# Antibody Fv designs against a RelE family toxin

The target is a type II toxin-antitoxin system RelE family toxin from Promicromonospora.

Target sequence: MSKRYSIAYRSSALRDLDKLRKSDQRAADKVKAAIDKLADEPRPWGSTKLSGHSEYRIAVNDHRVIYEISDAEVTVTVVKIGNRRDVYRGW

Starting Fv, numbered sequentially along each chain: VH: QVQLVESGAEVKKPGSSVKVSCKASGGIFNNDHYSWVRQAPGRGLEWMGRFNPAHDTANYAQNFPGRVTITADKSTSTVYMELRSLTSDDTAVYYCARGNGGSNLDVWGQGTMVTVSS VL: AIRMTQSPSTLSASVGDRVTITCRASQTITNGVAWYQQKPGKAPKLLIYDDDLLESGVPSRFSGSGSGTEFTLTISSLQPDDFATYYCQQYSSSGSFTFGQGTRLEIK

Predicted structure:
Amino acid sequence: MSKRYSIAYRSSALRDLDKLRKSDQRAADKVKAAIDKLADEPRPWGSTKLSGHSEYRIAVNDHRVIYEISDAEVTVTVVKIGNRRDVYRGW
Amino acid sequence: QVQLVESGAEVKKPGSSVKVSCKASGGIFNNDHYSWVRQAPGRGLEWMGRFNPAHDTANYAQNFPGRVTITADKSTSTVYMELRSLTSDDTAVYYCARGNGGSNLDVWGQGTMVTVSS
Amino acid sequence: AIRMTQSPSTLSASVGDRVTITCRASQTITNGVAWYQQKPGKAPKLLIYDDDLLESGVPSRFSGSGSGTEFTLTISSLQPDDFATYYCQQYSSSGSFTFGQGTRLEIK
Repeated sequence: MSKRYSIAYRSSALRDLDKLRKSDQRAADKVKAAIDKLADEPRPWGSTKLSGHSEYRIAVNDHRVIYEISDAEVTVTVVKIGNRRDVYRGW
Repeated sequence: QVQLVESGAEVKKPGSSVKVSCKASGGIFNNDHYSWVRQAPGRGLEWMGRFNPAHDTANYAQNFPGRVTITADKSTSTVYMELRSLTSDDTAVYYCARGNGGSNLDVWGQGTMVTVSS
Repeated sequence: AIRMTQSPSTLSASVGDRVTITCRASQTITNGVAWYQQKPGKAPKLLIYDDDLLESGVPSRFSGSGSGTEFTLTISSLQPDDFATYYCQQYSSSGSFTFGQGTRLEIK
């Protein structure tokens, strides 16, 4: 039924979070909390699968977290964190 | 690609209930959220609620208090919407729609006409 | 609940015209706004999500923009296939989910 997922980060996503923490610690804390909740609900209300891509995103105010879900490995992998205006560059 | 096929049109009397089905195919049922959206003739779209098969949970729009139940049968990949205590204001086309994560509705059923008349 | 108000309610235009439809929210939208196209007797079709992202398979003449409380759908050069009714839709992480009342795009 429901599973508890492991949370993993790509190296670039850890750097994204560190940059956000340095510029706006309160926003970084909210983003981290939203990511941690994906362990219990990887497809929460308000998440969106990106059209033409395998990734999902969640919104935390003006920030977006792009992530992958492996149901087989019971793992969520955070791919990118950024502001809504620029997080989709290269998509 | 995911496809959604709804049950056939229904004619109901006021005070009765209707249960519409929506069979999903072409994807992994538990990976999607399923919404019900209705549209009265000549009117706009009205979201009714959604169902998350992975957790067996539903969320409902507040303008249908106690009247809507959304359920699923995972073995047949089918979502159901039951609307109780029908009035003529409930005459509408009832759509099921898939939302990846529940917000954007990227796949829609063909719609089920429900007519409520005495 | 967040209200979404579309303008205009009806729009008459000719093939080749640039068309803009506006949707205003009663509160700031932080999760996203989507746009749908609906033709008579058919289910809605998703065009734009997350304010300005184009759904796969949708022609590039469709674009979205906006933030906060004001969002727009633009069709850069209207084609015969584009005469339809258009809906905006907001979604929030708290579960609010609201459609605008629709804009009917008619041939002039």

None of these binders has been made or tested; all structures and binding effects are predictions.

## CDR-H1, CDR-L3 and CDR-H2

The first design mutates VH Asn31 to Asp and VL Ser93 to Ile, and is expected to be a much weaker binder than the start. Asn31 hydrogen-bonds to and lies against target Arg43, while Ser93 only grazes target Trp45. An aspartate near arginine looks attractive, but the variant has no reliable docked structure, so neither mutation can be singled out. The starting Fv remains the working design.

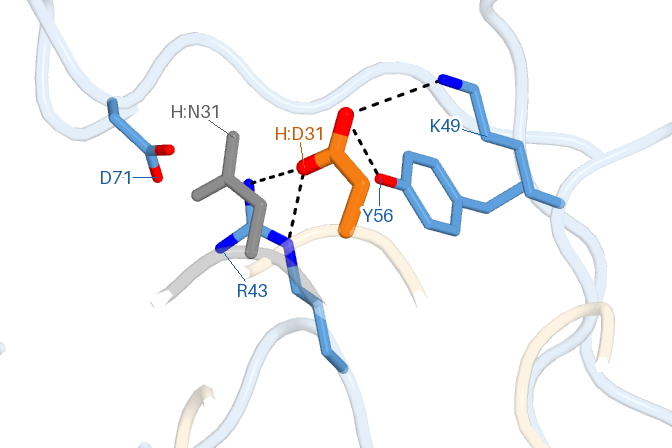
VH Asn31 to Asp near target Arg43, Lys49, Tyr56 and Asp71, with the old side chain gray, the new one orange and target residues blue. Dashes in these pictures mark polar contacts in a single prediction; only those that persist from model to model count as bonds in the text.

VL Phe97 to Leu is computed to be roughly neutral and is not kept. Both side chains rest against target Trp45, suggesting that this contact needs no aromatic ring. Elsewhere, VL Asp50 gains a salt bridge to target Arg64, while hydrogen bonds from VH Ser103 to the target Gly46 backbone and from VL Asn31 to target Arg57 disappear.

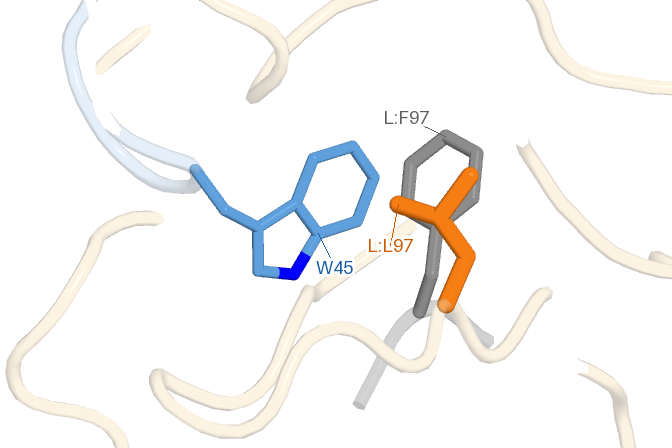
VL Phe97 to Leu beside target Trp45.

With VH Ala54 to Gln, predicted binding is about the same, and the working design stands. Either residue merely brushes target Ser2, so this CDR-H2 position seems peripheral. A new hydrogen bond from VL Ser67 to target Arg84 brings no evident benefit.

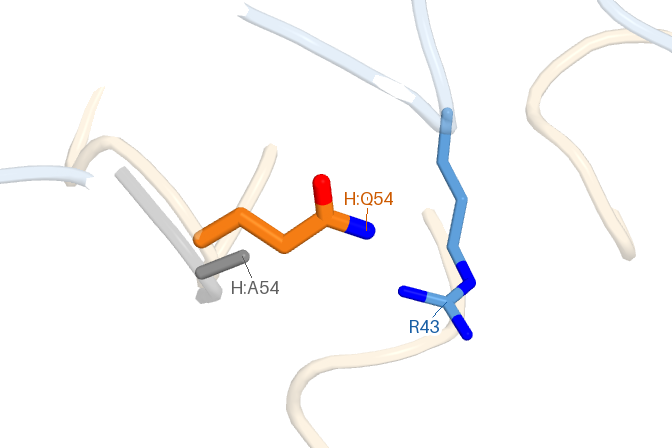
VH Ala54 to Gln, shown with target Arg43.

## CDR-H3 and the surrounding loops

VH Asn104 to Asp is expected to hurt badly and is dropped. Asn104 makes only glancing contact with target Thr48, yet the variant cannot be placed on the target with confidence. The contacts do not explain this. The amide may help organize CDR-H3 in a way that a similarly sized carboxylate cannot.

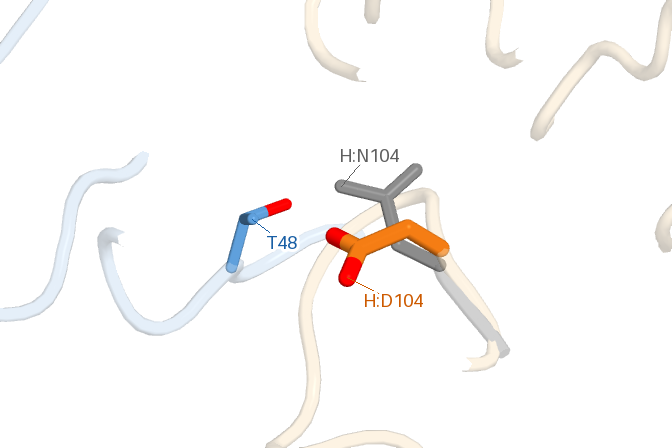
VH Asn104 to Asp near target Thr48, overlaid on the working design's pose.

Mutating VH Asn31 to Pro and VH Gly102 to Pro is computed to be strongly unfavorable, and neither is retained. Proline lacks the amide that Asn31 offers target Arg43. It also restricts the backbone at Gly102, which skims target Trp45 and Ser47. Either effect could explain why no convincing complex emerges.

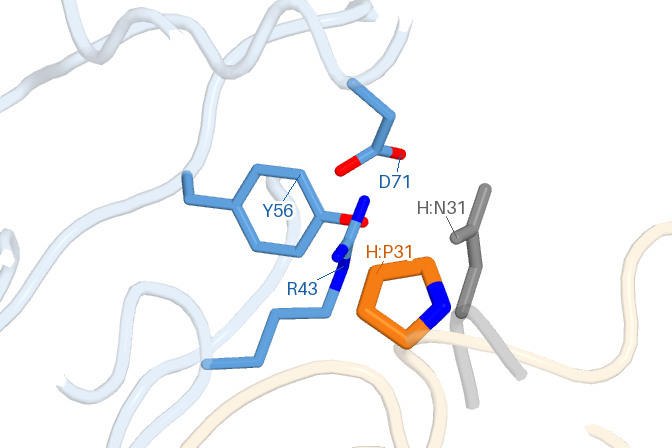
VH Asn31 to Pro with target Arg43, Tyr56 and Asp71, overlaid on the working design's pose.

The design with VH His33 to Ile and VH Gly102 to Leu is expected to be a far weaker binder and is set aside. Isoleucine's side chain cannot reproduce the hydrogen bond from His33 to the target Arg43 backbone, and leucine adds bulk near target Trp45 and Ser47. With the binding mode uncertain, both remain possible causes.

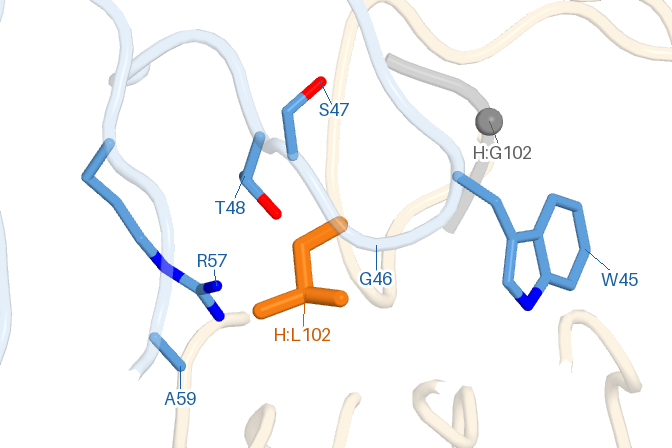
VH Gly102 to Leu by target Trp45, Gly46, Ser47 and Thr48, overlaid on the working design's pose.

## CDR-L1 and CDR-L2

Together, VL Asn31 to Lys and VL Leu53 to Gln are expected to hurt severely, leaving the working design unchanged. VL Asn31 hydrogen-bonds to the target Gly46 backbone and to Arg57, and its own backbone bonds to target Arg57 and Arg64. Leu53 lies against target Tyr88. The variant yields no dependable pose. Lysine may be repelled by the arginines, and glutamine may suit the tyrosine ring less well than leucine.

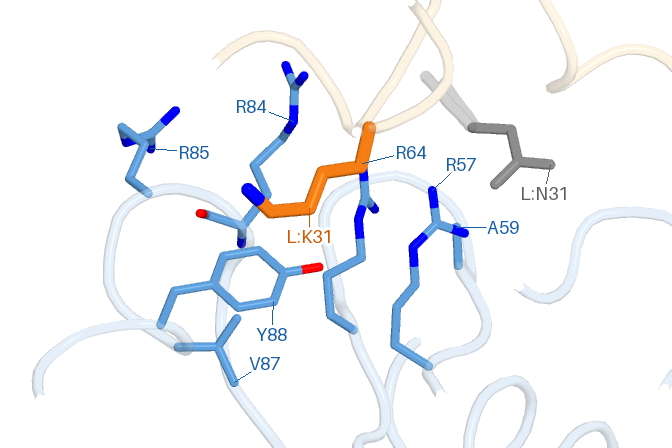
VL Asn31 to Lys near target Arg57, Arg64, Arg84 and Tyr88, overlaid on the working design's pose.

## Around target Lys49 and Trp45

VH Asn100 to Gln with VL Phe97 to Ile is expected to help, and this becomes the working design. Gln100 preserves the backbone-to-backbone hydrogen bond and the packing with target Lys49, while Ile97 loses steady contact with the target. VL Asp50 gains the salt bridge to target Arg64, and VH Ser103 loses its bond to target Gly46. Both shifts also occur with the neutral Leu97, so the contacts leave the gain unexplained, and neither mutation can take sole credit.

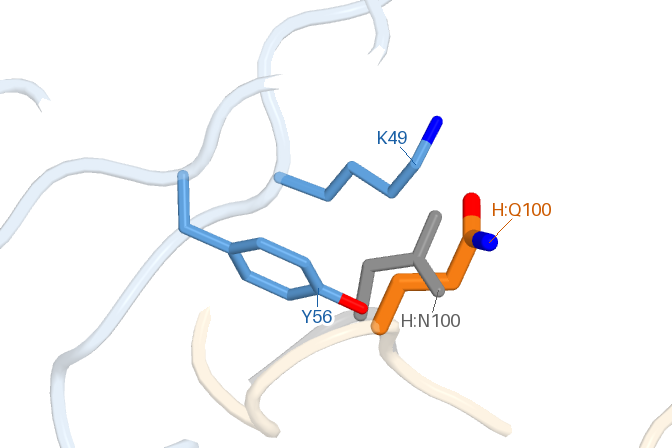
VH Asn100 to Gln beside target Lys49 and Tyr56.

Combining VH Gln100 to Pro, VH Gly101 to Ala and VL Thr30 to Ser is computed to be very unfavorable, and all are discarded. The original residues each make backbone hydrogen bonds, to target Lys49, Ser47 and Arg64 respectively, and Thr30 also leans on target Asn61. No trustworthy pose is found. Proline has no backbone NH and could disrupt the pairing with Lys49, though the other mutations may contribute.

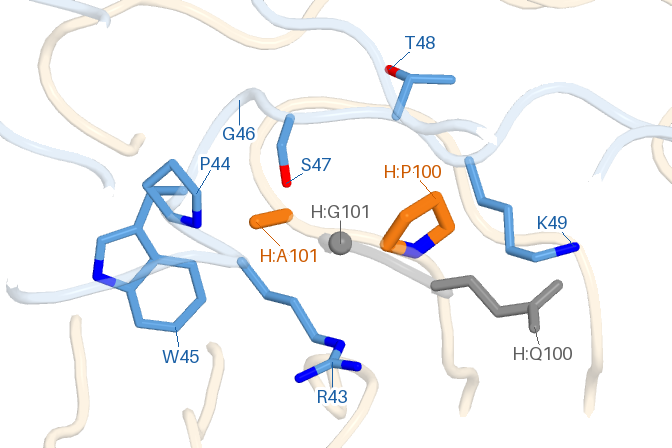
VH Gln100 to Pro and Gly101 to Ala along target Arg43 through Lys49, overlaid on the working design's pose.

## CDR-H2 and target Glu41

VH His55 to Tyr with VH Ala58 to Thr gives a design expected to bind much more weakly, and it goes no further. His55 hydrogen-bonds to target Ser2 and Glu41 and packs against Glu41; tyrosine keeps only the packing. Position 58 has no lasting contact either way. VH Asn31 and His33 also lose their hydrogen bonds to target Arg43, so the larger ring may be displacing the neighboring loop.

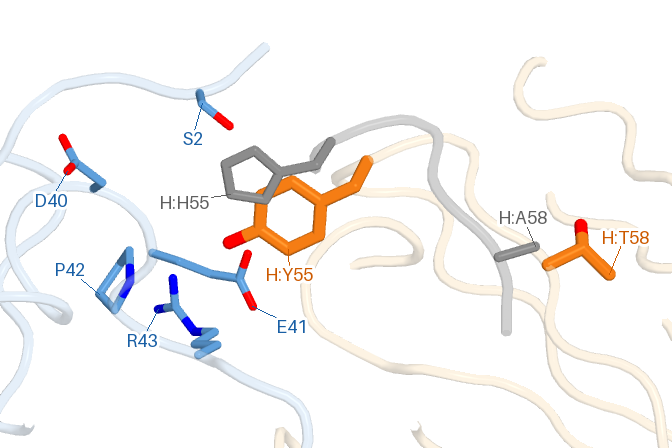
VH His55 to Tyr and Ala58 to Thr, with target Ser2, Glu41, Pro42 and Arg43.

## CDR-H3, CDR-L2 and CDR-L3

VH Gly101 to Leu, VL Asp50 to Glu and VL Ser92 to Asp are jointly expected to hurt a great deal and are not adopted. Leu101 trades glycine's backbone hydrogen bond to target Ser47 for packing against target Arg43, Ser47 and Tyr56. Glu50 keeps the salt bridges to target Arg57 and Arg64 and the hydrogen bond to Tyr88, and adds packing on Arg57 and Tyr88. Position 92 makes no steady contact before or after. VH Asn31 loses its bond to target Arg43, suggesting that the extra bulk disturbs the polar fit.

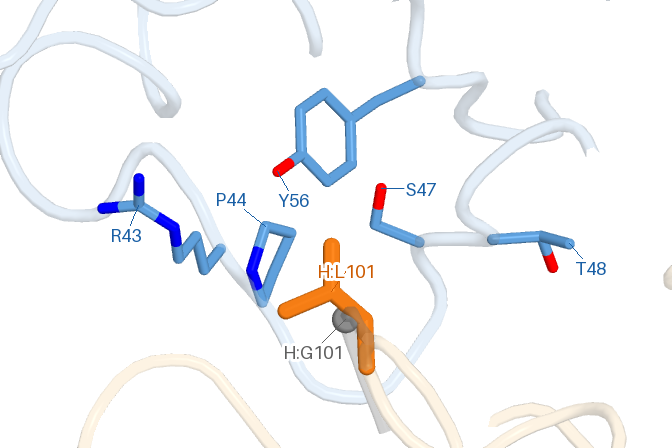
VH Gly101 to Leu among target Arg43, Pro44, Ser47, Thr48 and Tyr56.

A much weaker binder is also expected from VH His33 to Tyr, VH Gln100 to Trp and VH Asn104 to Gly, so the working design holds. His33 bonds to the target Arg43 backbone and touches Trp45, Gln100 pairs with target Lys49, and Asn104 sits at the edge of target Thr48. The variant's placement is unresolved. Larger rings could crowd the interface, while glycine could loosen CDR-H3.

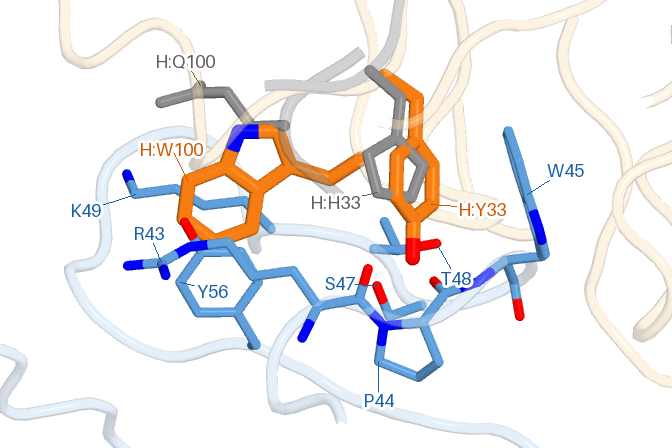
VH Gln100 to Trp and His33 to Tyr near target Arg43, Trp45 and Lys49, overlaid on the working design's pose.

VL Tyr91 to Phe is computed to be favorable and joins the working design. Tyrosine only brushes target Gly46, Thr48 and Arg57, whereas phenylalanine settles against Gly46. This mutation is made alone and removes just a hydroxyl, which has no hydrogen bond to the target. Its loss probably lets the ring sit closer to the glycine.

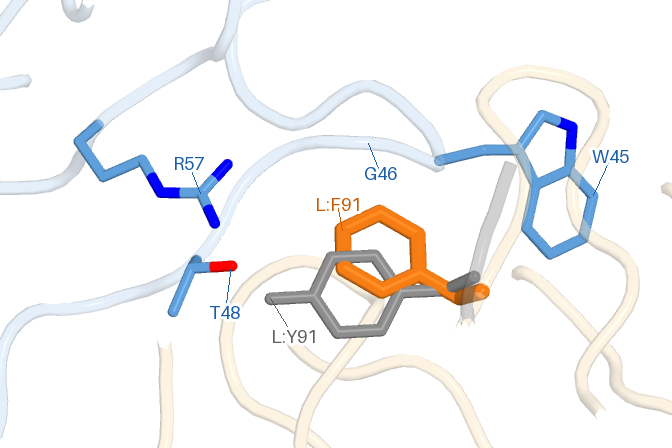
VL Tyr91 to Phe with target Trp45, Gly46, Thr48 and Arg57.

VH Gln100 to Pro, VH Gly101 to Asn and VH Asn104 to Ala are computed to be highly unfavorable together and are left behind. Gln100 pairs with target Lys49, Gly101 lightly touches target Pro44, Ser47 and Tyr56, and Asn104 grazes target Thr48. No clear binding mode emerges. These mutations plausibly reshape CDR-H3, but their effects cannot be separated.

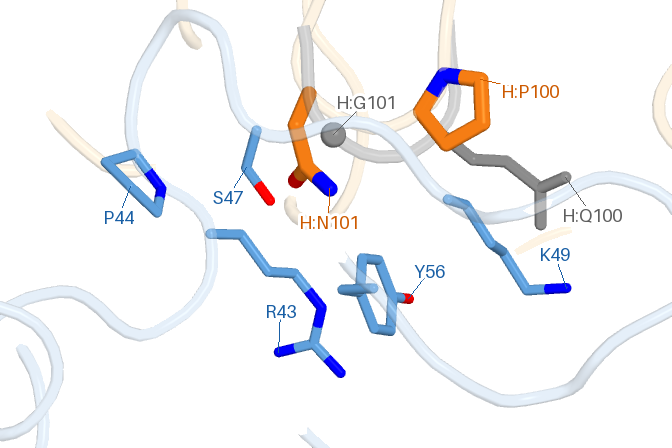
VH Gly101 to Asn and Gln100 to Pro near target Arg43, Pro44, Ser47, Lys49 and Tyr56.

## Around target Glu41, Ser51 and Trp45

The design with VH His55 to Ser, VL Ser56 to Val and VL Gly95 to Asn is expected to be a stronger binder, and all three are carried forward. Ser55 gives up the hydrogen bond and packing with target Glu41, barely reaching it. Val56 keeps the backbone hydrogen bond to target Ser51 and replaces serine's side-chain bonds to Ser51 and Gly52 with packing on Ser51. Asn95 hydrogen-bonds to and lies against target Trp45, which glycine hardly reaches, and VL Phe91 now packs there too. Fuller enclosure of the tryptophan may explain the gain, though no mutation is isolated.

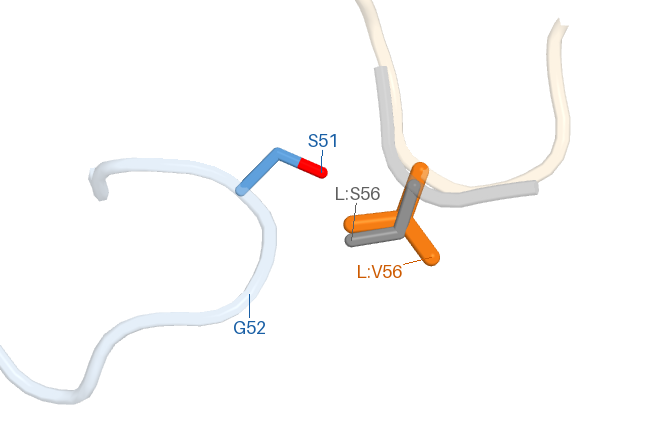
VL Ser56 to Val beside target Ser51 and Gly52.

## What the target wants from a binder

The best design carries VH Ser55 and Gln100 with VL Val56, Phe91, Asn95 and Ile97. It is expected to be a much stronger binder than the start, and its interface is predicted with confidence.

Final sequence: VH: QVQLVESGAEVKKPGSSVKVSCKASGGIFNNDHYSWVRQAPGRGLEWMGRFNPASDTANYAQNFPGRVTITADKSTSTVYMELRSLTSDDTAVYYCARGQGGSNLDVWGQGTMVTVSS VL: AIRMTQSPSTLSASVGDRVTITCRASQTITNGVAWYQQKPGKAPKLLIYDDDLLEVGVPSRFSGSGSGTEFTLTISSLQPDDFATYYCQQFSSSNSITFGQGTRLEIK

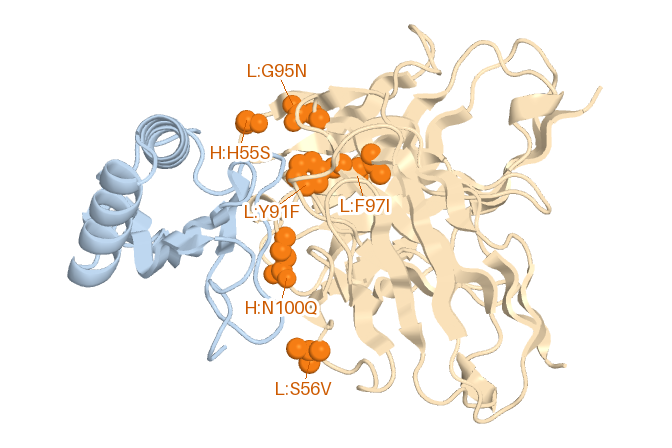
The final complex, with the target pale blue, the binder pale orange and side chains that differ from the start as orange spheres.

The predictions favor surrounding target Trp45 with both nonpolar surface and a hydrogen-bonding partner. VH His33 and Arg50 and VL Phe91, Asn95 and Ile97 all contact it in the final model. Phenylalanine at VL 91, covering target Gly46, is the only gain traced to a single mutation.

Along the same target loop, they favor polar side chains at VH Asn31 and His33 for Arg43, VH Ser103 for Thr48, and backbone pairing between VH Gln100 and Lys49. VL Tyr49 lies across target Thr48, Leu50 and Ser51, with VL Glu55 and Val56 also holding Ser51.

The target's basic patch is matched by acidic side chains. VL Asp50 forms salt bridges with Arg57, Arg64 and Arg84, and VL Asp51 and Asp52 also engage Arg84. The backbones of VL Thr30 and Asn31 bond to target Arg64 and Arg57, while VL Leu53 gives target Tyr88 a nonpolar partner.

The predictions argue against aspartate at VH 104. Less certainly, because these mutations come only in combinations, they disfavor replacing VH Asn31, His33, Gly101 or Gly102, putting proline or tryptophan at VH 100 or tyrosine at VH 55, and placing lysine at VL 31 beside the target's arginines.